# Designing a minibinder against a fungal AF-9 homolog

The target is a fungal Protein AF-9 homolog.

Target sequence: MPAAASNKRVKNTRISRPFIIGSQAWNLDPATQTTPIPEGHTKGWRVYVKALDNGPDLSTWLKKVQFKLHMTYADPSRTVEAPPFQIQETGYGEFDIEMRLYFDSSSGEKAQYRSHRLRLEPYGSEEQQKAQKDANMVTSETCEIVEFNEPSHDFFAKMTAEDQFAHLQKKGGGAKGGRGAKGRGARIEYEGGREPTANLPDRGSEALPWSRELEKKMLDMLATAQKDMDVEIEREKKRAEDRQKRLQEIA

Starting minibinder: MKQSKAEAIRQAKLGAYRLLAKMDTKNLTREKFRKLMRIVFKDFPEIADVLDDIADDVYDSYFGQ

Here is the predicted structure of the unmutated complex.
Amino acid sequence: MPAAASNKRVKNTRISRPFIIGSQAWNLDPATQTTPIPEGHTKGWRVYVKALDNGPDLSTWLKKVQFKLHMTYADPSRTVEAPPFQIQETGYGEFDIEMRLYFDSSSGEKAQYRSHRLRLEPYGSEEQQKAQKDANMVTSETCEIVEFNEPSHDFFAKMTAEDQFAHLQKKGGGAKGGRGAKGRGARIEYEGGREPTANLPDRGSEALPWSRELEKKMLDMLATAQKDMDVEIEREKKRAEDRQKRLQEIA
Amino acid sequence: MKQSKAEAIRQAKLGAYRLLAKMDTKNLTREKFRKLMRIVFKDFPEIADVLDDIADDVYDSYFGQ
């Protein structure tokens, strides 16, 4: 039976997908626990892989995630085969959590590895630490990319299908009339999207230049540049209209 | 502690994804996005030679044919 199309690679093609890996931690409150707290554990925490805000649906490319916890945990290799891709535990110490990302079985893509430093204690600037303490929530997230070189035809089609953004349409109004913007930003238009898409340090460093400060600066620059470009486009349209009108007058 | 060029490219692509997720995408085109990325990344000369490729890759991942 012909499966050749599903096995063929899309030559000269590289596709990437953004995602977030991260963790959240909080101080345990014995009064709200439904199970006994293990001796010495003071924190609850979760580790996860999730979609970037307004980004493509993870399920179009991610099949399952294996989280490797510290060797002191029972069954430290934990596999999650459906969203939400997360593990929740208790503990007392910070460690690196390794993640093995498995892709759609028809893809032929080898699993990839990522590492995340679990944060249990407030960190960052004094303002950031105060916010974490007030919320009783320590969040540590990084934005990541997975890349696929010359993916299989079926895998590429799945990742590039318009329904990869279906989860966003219910927030954006869900109008079918968006066909005129097919392949355009109409489905991912996010009018209030000035918040950072992942936790970043307040300031950059030589080793990691990305920061809340840099992102805010760039978003402000984009807003100004987009407005300036729109003004310039209108000027060129007016010049073209005037030229056409003048040609008709001569004819 | 200096980034390799490959890591600088990766970080720029991540930055572009973060920006695209939050920016106004109404009437956004491939060429407009390229120009916008040139503006916001002008202080990153290490990736200047591949910046249009980065912009196209990010744009096509959201709006591709």

Every structure here, and every rise, fall or lack of change in binding, is a computational estimate rather than a measurement.

## Contacts along the binder's helices

The first variant gives the binder serine in place of Leu14, methionine in place of Leu36 and lysine in place of Phe44. Predicted affinity is far lower, so the starting design remains the baseline. The original side chains cover target Cys143 to Ile145 (Leu14), the helix face from Leu222 to Met229 (Leu36), and Trp210 and Met218 (Phe44). The variant has no reliable placement on the target. Polar groups probably suit these greasy sites poorly, but no substitution can be singled out.

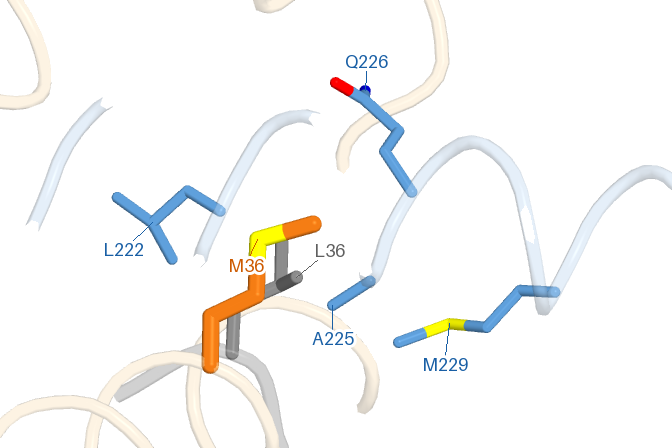
Methionine in place of binder Leu36 near target Leu222, Ala225, Gln226 and Met229, with the old side chain gray, the new one orange and the target blue. Only one of the repeated predictions is pictured each time, with dashes for its possible hydrogen bonds; a bond that most other predictions lack is treated as absent in the text.

With tyrosine in place of Gly15, tryptophan in place of Arg18 and lysine in place of Phe63, the modelled interaction gets much weaker. Gly15 only grazes target Trp210, whereas tyrosine lies against Trp210, Glu215 and Met218. Trp18 keeps arginine's contact with target Glu215 and adds Arg194 and Leu219, but has no positive charge to complement the glutamate. Elsewhere, binder Lys32 loses its salt bridge to target Asp230. Extra packing does not guarantee a better design.

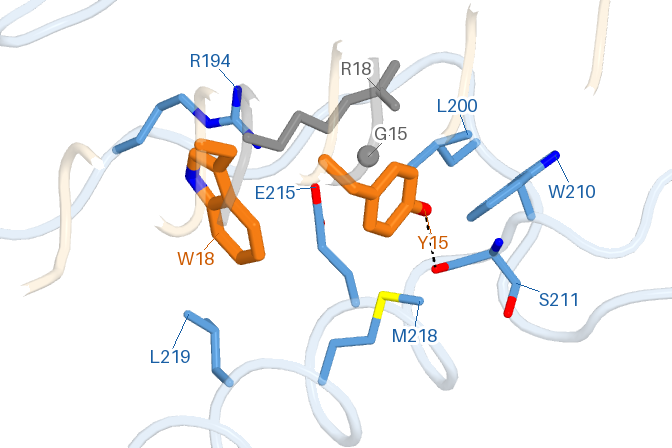
Tryptophan in place of binder Arg18 and tyrosine in place of Gly15, near target Trp210, Glu215, Met218 and Leu219.

Tyrosine in place of Gly15 returns, now with glutamine in place of Arg18 and valine in place of Tyr62. Predicted affinity falls far below the baseline. Tyr15 meets target Leu200 and Trp210, while Gln18 leaves Glu215 to hydrogen-bond with Thr197. Valine retains target Phe165 but loses tyrosine's reach to Gly55 and Pro56. Both Tyr15 variants also remove Arg18, so the tyrosine's own effect is unknown.

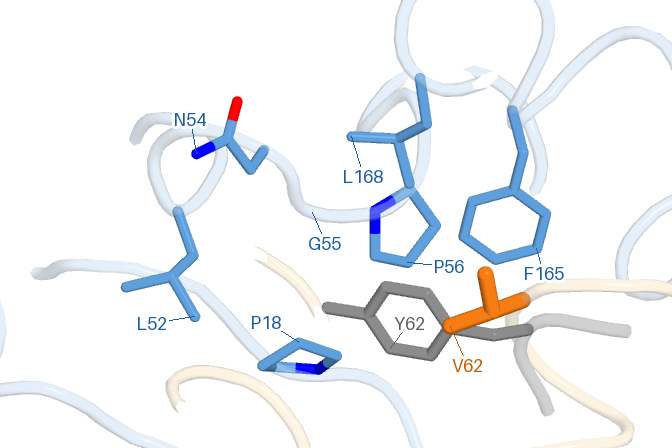
Valine in place of binder Tyr62, near target Gly55, Pro56 and Phe165.

The next variant has glutamate in place of Lys22, glutamate in place of Ser61 and phenylalanine in place of Tyr62. Its modelled interaction is much weaker. Glu22 still rests on target Leu219, and Glu61 keeps a hydrogen bond to Ser16 while forming a salt bridge with Arg17. Phe62, however, loses target Gly55 and Pro56 and only brushes Phe165. That lost packing may outweigh the new charge pair.

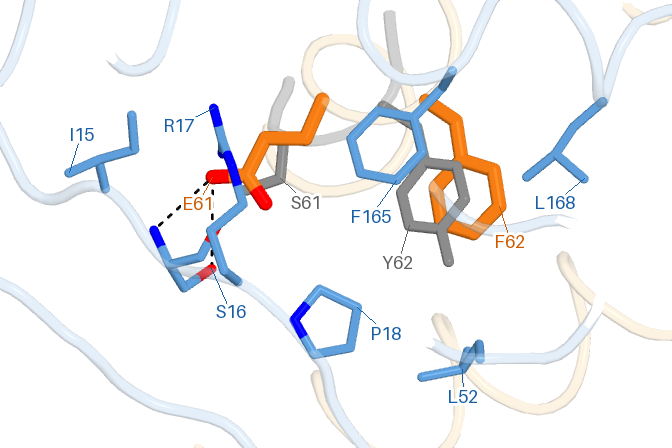
Phenylalanine in place of binder Tyr62 and glutamate in place of Ser61, near target Ser16, Arg17 and Phe165.

## The loop after the first helix and the surrounding contacts

Glutamate in place of Thr25, on its own, lowers predicted affinity sharply. Threonine has no lasting target contact, and glutamate gains a hydrogen bond to target Gln226. But binder Asp24 loses its backbone bond to that same glutamine, and distant Tyr62 leaves target Gly55 and Pro56. The loop substitution seems to disturb how the whole binder sits.

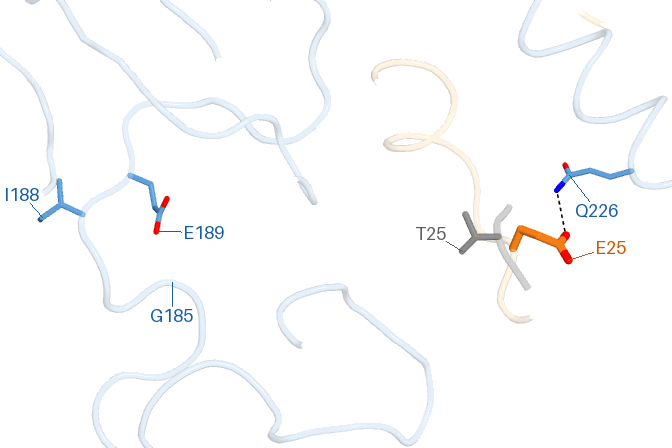
Glutamate in place of binder Thr25, near target Glu189 and Gln226.

A variant with leucine in place of Met1, leucine in place of Lys22 and aspartate in place of Phe63 also has a much weaker modelled interaction. Leu22 contacts target Leu219 as lysine does, and neither Leu1 nor Asp63 holds a contact. The binder shifts, losing hydrogen bonds from Tyr17 to target Ser16 and from Asp24 to target Gln226. The local contacts do not explain why it moves.

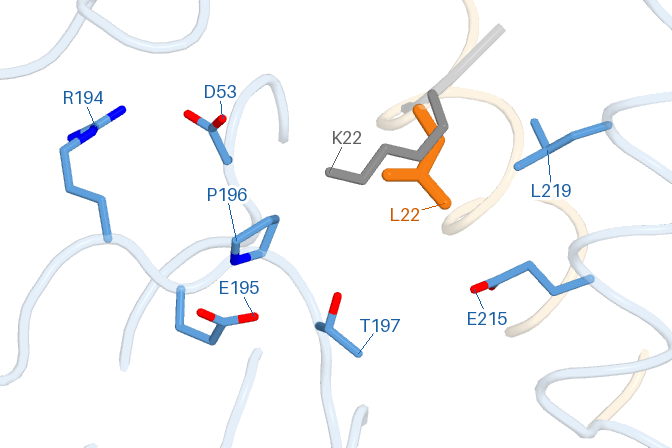
Leucine in place of binder Lys22, near target Arg194, Glu215 and Leu219.

Combining alanine in place of Leu14, histidine in place of Arg18 and isoleucine in place of Leu36 gives far lower predicted affinity. No dependable binding arrangement emerges. Alanine offers less surface to target Cys143 and Ile145, histidine has less reach toward Glu215, and isoleucine branches closer to the backbone than leucine. Any of these could contribute.

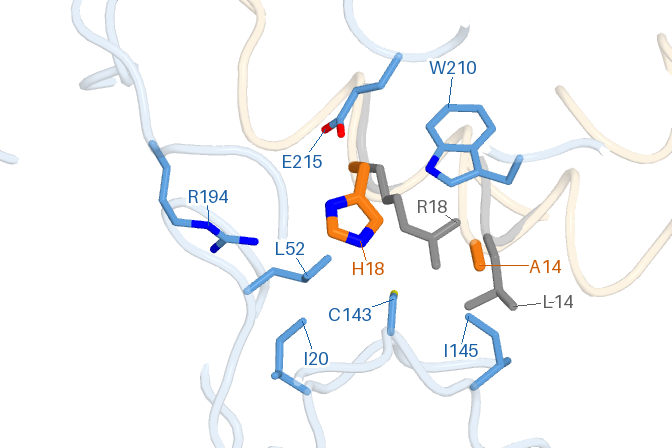
Histidine in place of binder Arg18 and alanine in place of Leu14, near target Cys143, Ile145 and Glu215.

With leucine in place of Gln3, glutamate in place of Arg10 and glycine in place of Leu19, the modelled interaction weakens greatly. Again the binder's position is uncertain. Gln3 is peripheral, but Arg10 pairs with target Glu144, which glutamate would tend to repel. Leu19 covers target Met218, Leu219 and Leu222, whereas glycine has no side chain to bury and favors helices poorly.

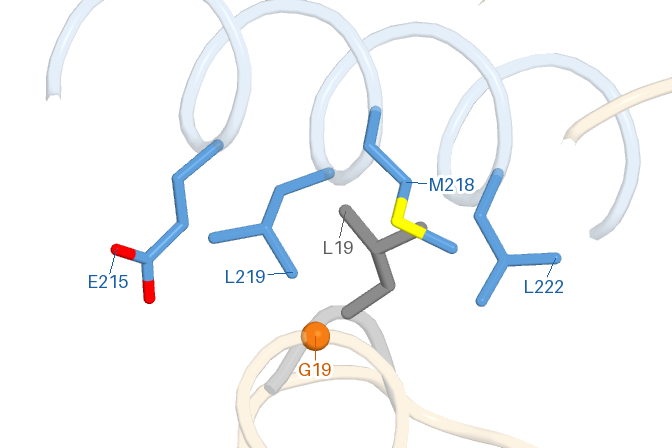
Glycine in place of binder Leu19, near target Met218, Leu219 and Leu222.

Next come glutamate in place of Lys22, glycine in place of Met23 and leucine in place of Asp24. Predicted affinity is much lower. Glu22 gains a salt bridge to target Arg194, and Leu24 takes over Met23's contact with target Leu222 but loses the backbone bond to Gln226. The binder shifts, and its Leu19 leaves target Leu219. The new contacts apparently fail to make up for the displaced ones.

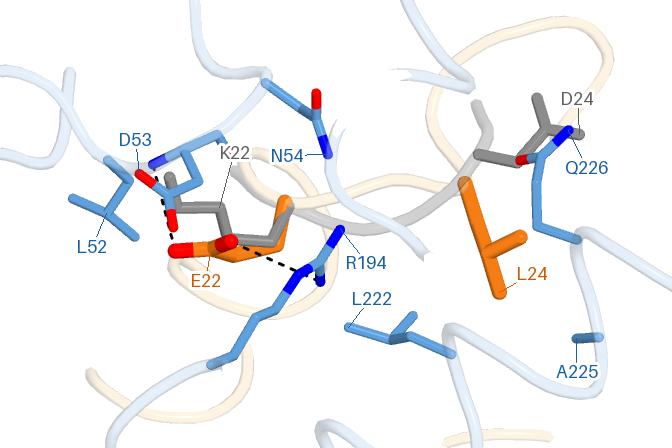
Glutamate in place of binder Lys22 and leucine in place of Asp24, near target Arg194, Leu222 and Gln226, with the old binder laid onto the new pose.

## The target's strands and the binder's C-terminal helix

Methionine in place of Lys13 makes the modelled interaction weaker. Both side chains lie against target Ile145, but only lysine forms a salt bridge with Glu147. Binder Tyr17 also loses a hydrogen bond to target Ser16. Position 13 appears to need a positive tip as well as a hydrocarbon stem.

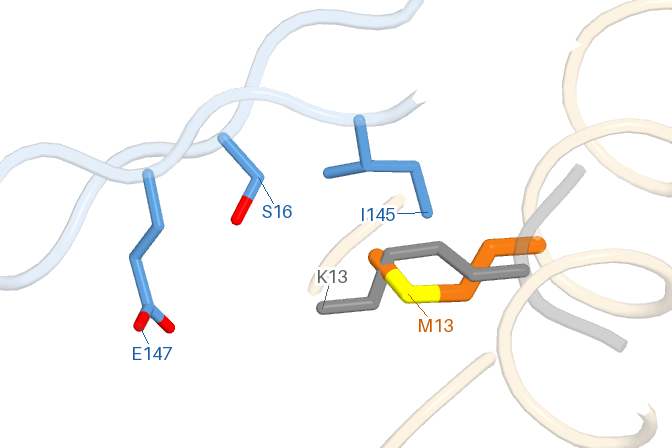
Methionine in place of binder Lys13, near target Ser16, Ile145 and Glu147.

Glutamine in place of Asp24, phenylalanine in place of Leu36 and isoleucine in place of Phe63 together lower predicted affinity, and the starting design is still the baseline. Phe36 touches the same target residues as leucine, and Ile63 gains a backbone hydrogen bond to target Arg187. Gln24 loses the bond to target Gln226, and binder Lys32 parts from target Asp230. These polar losses may account for the drop.

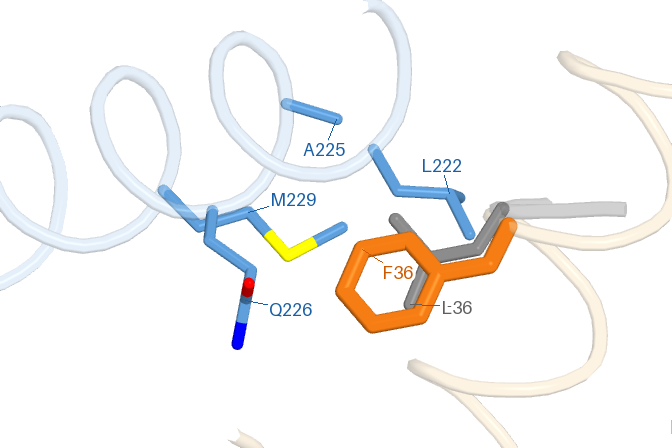
Phenylalanine in place of binder Leu36, near target Leu222, Ala225, Gln226 and Met229.

With valine in place of Gln3, serine in place of Ala21 and tryptophan in place of Phe63, predicted affinity is higher. All three substitutions enter the new baseline. Position 3 remains marginal, while Ser21 keeps the backbone bond to target Asn54 and adds contact with Leu52. Where Phe63 has no persistent partner, tryptophan's larger ring lies against target Phe165, Leu168 and Gln169. It is a plausible source of the gain, though this variant cannot separate it from the others.

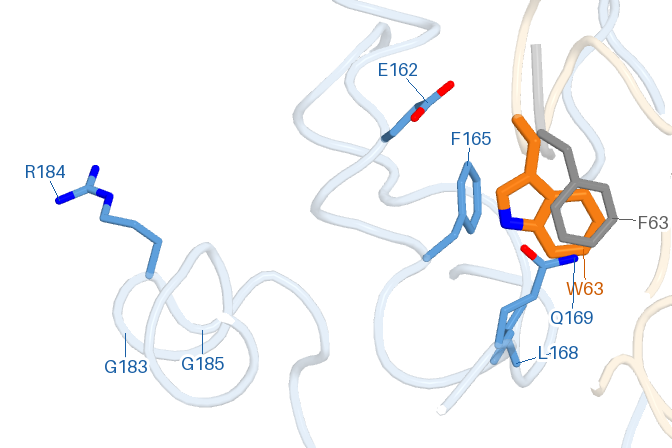
Tryptophan in place of binder Phe63, near target Phe165, Leu168 and Gln169.

## Side chains facing the target's long helix and strands

Glutamate in place of Asp24 weakens the modelled interaction relative to this new baseline. The charge is unchanged, the backbone bond to target Gln226 persists, and binder Asp57 even gains a salt bridge to target Arg14. The contacts leave the decline unexplained.

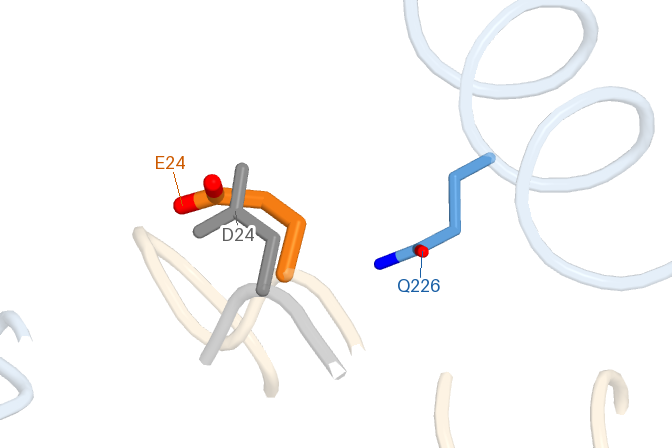
Glutamate in place of binder Asp24, beside target Gln226.

Predicted affinity is also lower with methionine in place of Leu14. Both residues contact target Cys143, Glu144 and Ile145, so no missing partner accounts for the difference. Leucine's compact, branched shape may fit this strand better than a more flexible chain.

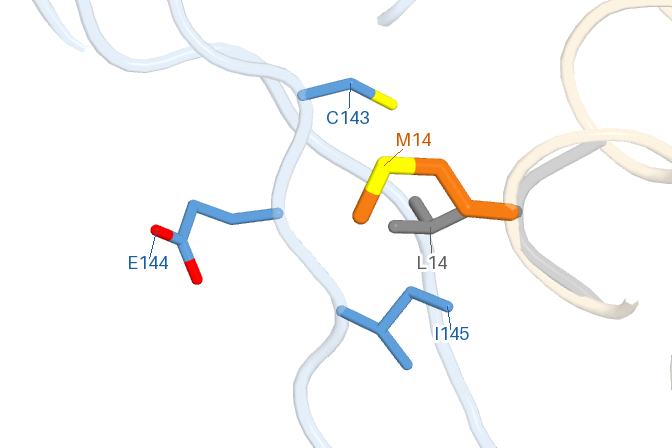
Methionine in place of binder Leu14, near target Cys143, Glu144 and Ile145.

Serine in place of Asp24 makes the modelled interaction stronger, and this variant becomes the baseline. Serine keeps the backbone bond to target Gln226 and now sits against Glu191. Nearby, binder Leu20 hydrogen-bonds to target Tyr190, and binder Lys22 to the backbone at target Gly193 and Glu195. A small, uncharged residue may let this acidic target loop approach, where aspartate or glutamate would repel it. The earlier leucine and glutamine are neutral but larger, and came with other substitutions.

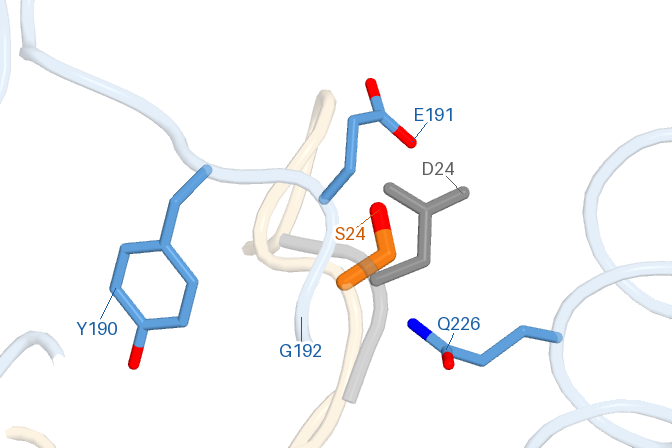
Serine in place of binder Asp24, near target Tyr190, Glu191 and Gln226.

Isoleucine in place of Ser61 lowers predicted affinity, so serine stays. Ser61 hydrogen-bonds to target Ser16 and Arg17, whereas isoleucine only presses against Arg17 and Pro56. Neighboring binder Tyr62 gains a bond to target Asn54 but loses Pro56 and Gln164. A small hydrogen-bonding residue seems to suit this strand edge, which also fits the outcome of the Glu61 variant.

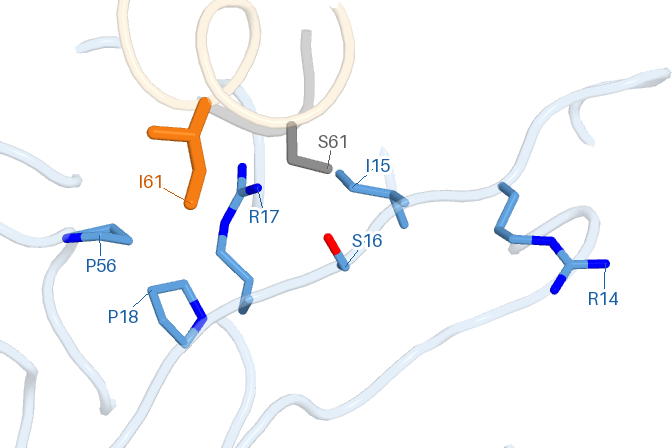
Isoleucine in place of binder Ser61, near target Ser16, Arg17 and Pro56.

With alanine in place of Leu36, the modelled interaction gets far weaker, and the baseline is kept. Leucine spans target Leu222, Ala225, Gln226 and Met229, while alanine scarcely reaches Leu222 and Met229. Distant binder Trp63 also loses target Phe165. This single substitution suggests that Leu36 anchors the binder as a whole.

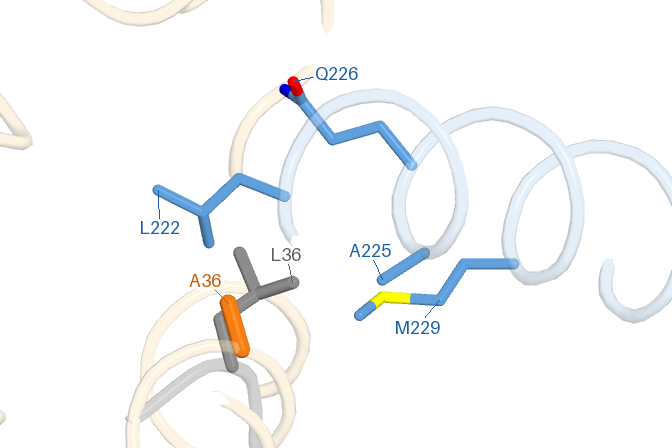
Alanine in place of binder Leu36, near target Leu222, Ala225, Gln226 and Met229.

## The interface as a whole

The best design has valine in place of Gln3, serine in place of Ala21, serine in place of Asp24 and tryptophan in place of Phe63. Its predicted affinity is far higher than that of the starting design, and its interface is modelled with confidence.

Final sequence: MKVSKAEAIRQAKLGAYRLLSKMSTKNLTREKFRKLMRIVFKDFPEIADVLDDIADDVYDSYWGQ

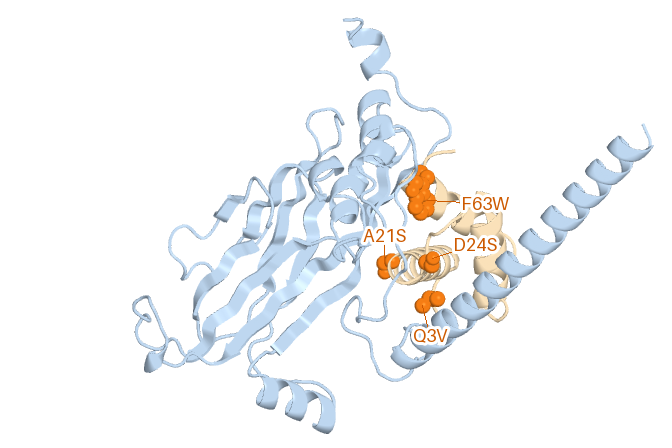
The final complex, with the target pale blue, the binder pale orange and the side chains that differ from the start as orange spheres.

The predictions favor a hydrophobic face against the target helix from Met218 to Met229. Binder Leu36 has the clearest support there, and Leu19, Met23, Val40, Phe41 and Phe44 share the surface. At the target's strands, they favor leucine at binder position 14, lysine at 13 to pair with target Glu147, and serine at 61 for hydrogen bonds, with binder Tyr17 also bonding to target Ser16.

Around the edges, serine is favored at binder position 24, beside the target's acidic loop. The best design also keeps Arg18 and Lys32 opposite target Glu215 and Asp230, and sets Tyr62 and Trp63 against target Phe165, although none of these binder positions is tested alone.

The predictions argue against shrinking binder Leu36, removing the charge at 13, placing methionine at 14 or isoleucine at 61, and introducing acidic side chains at 24 or 25. They favor new contacts that leave the existing anchors in place.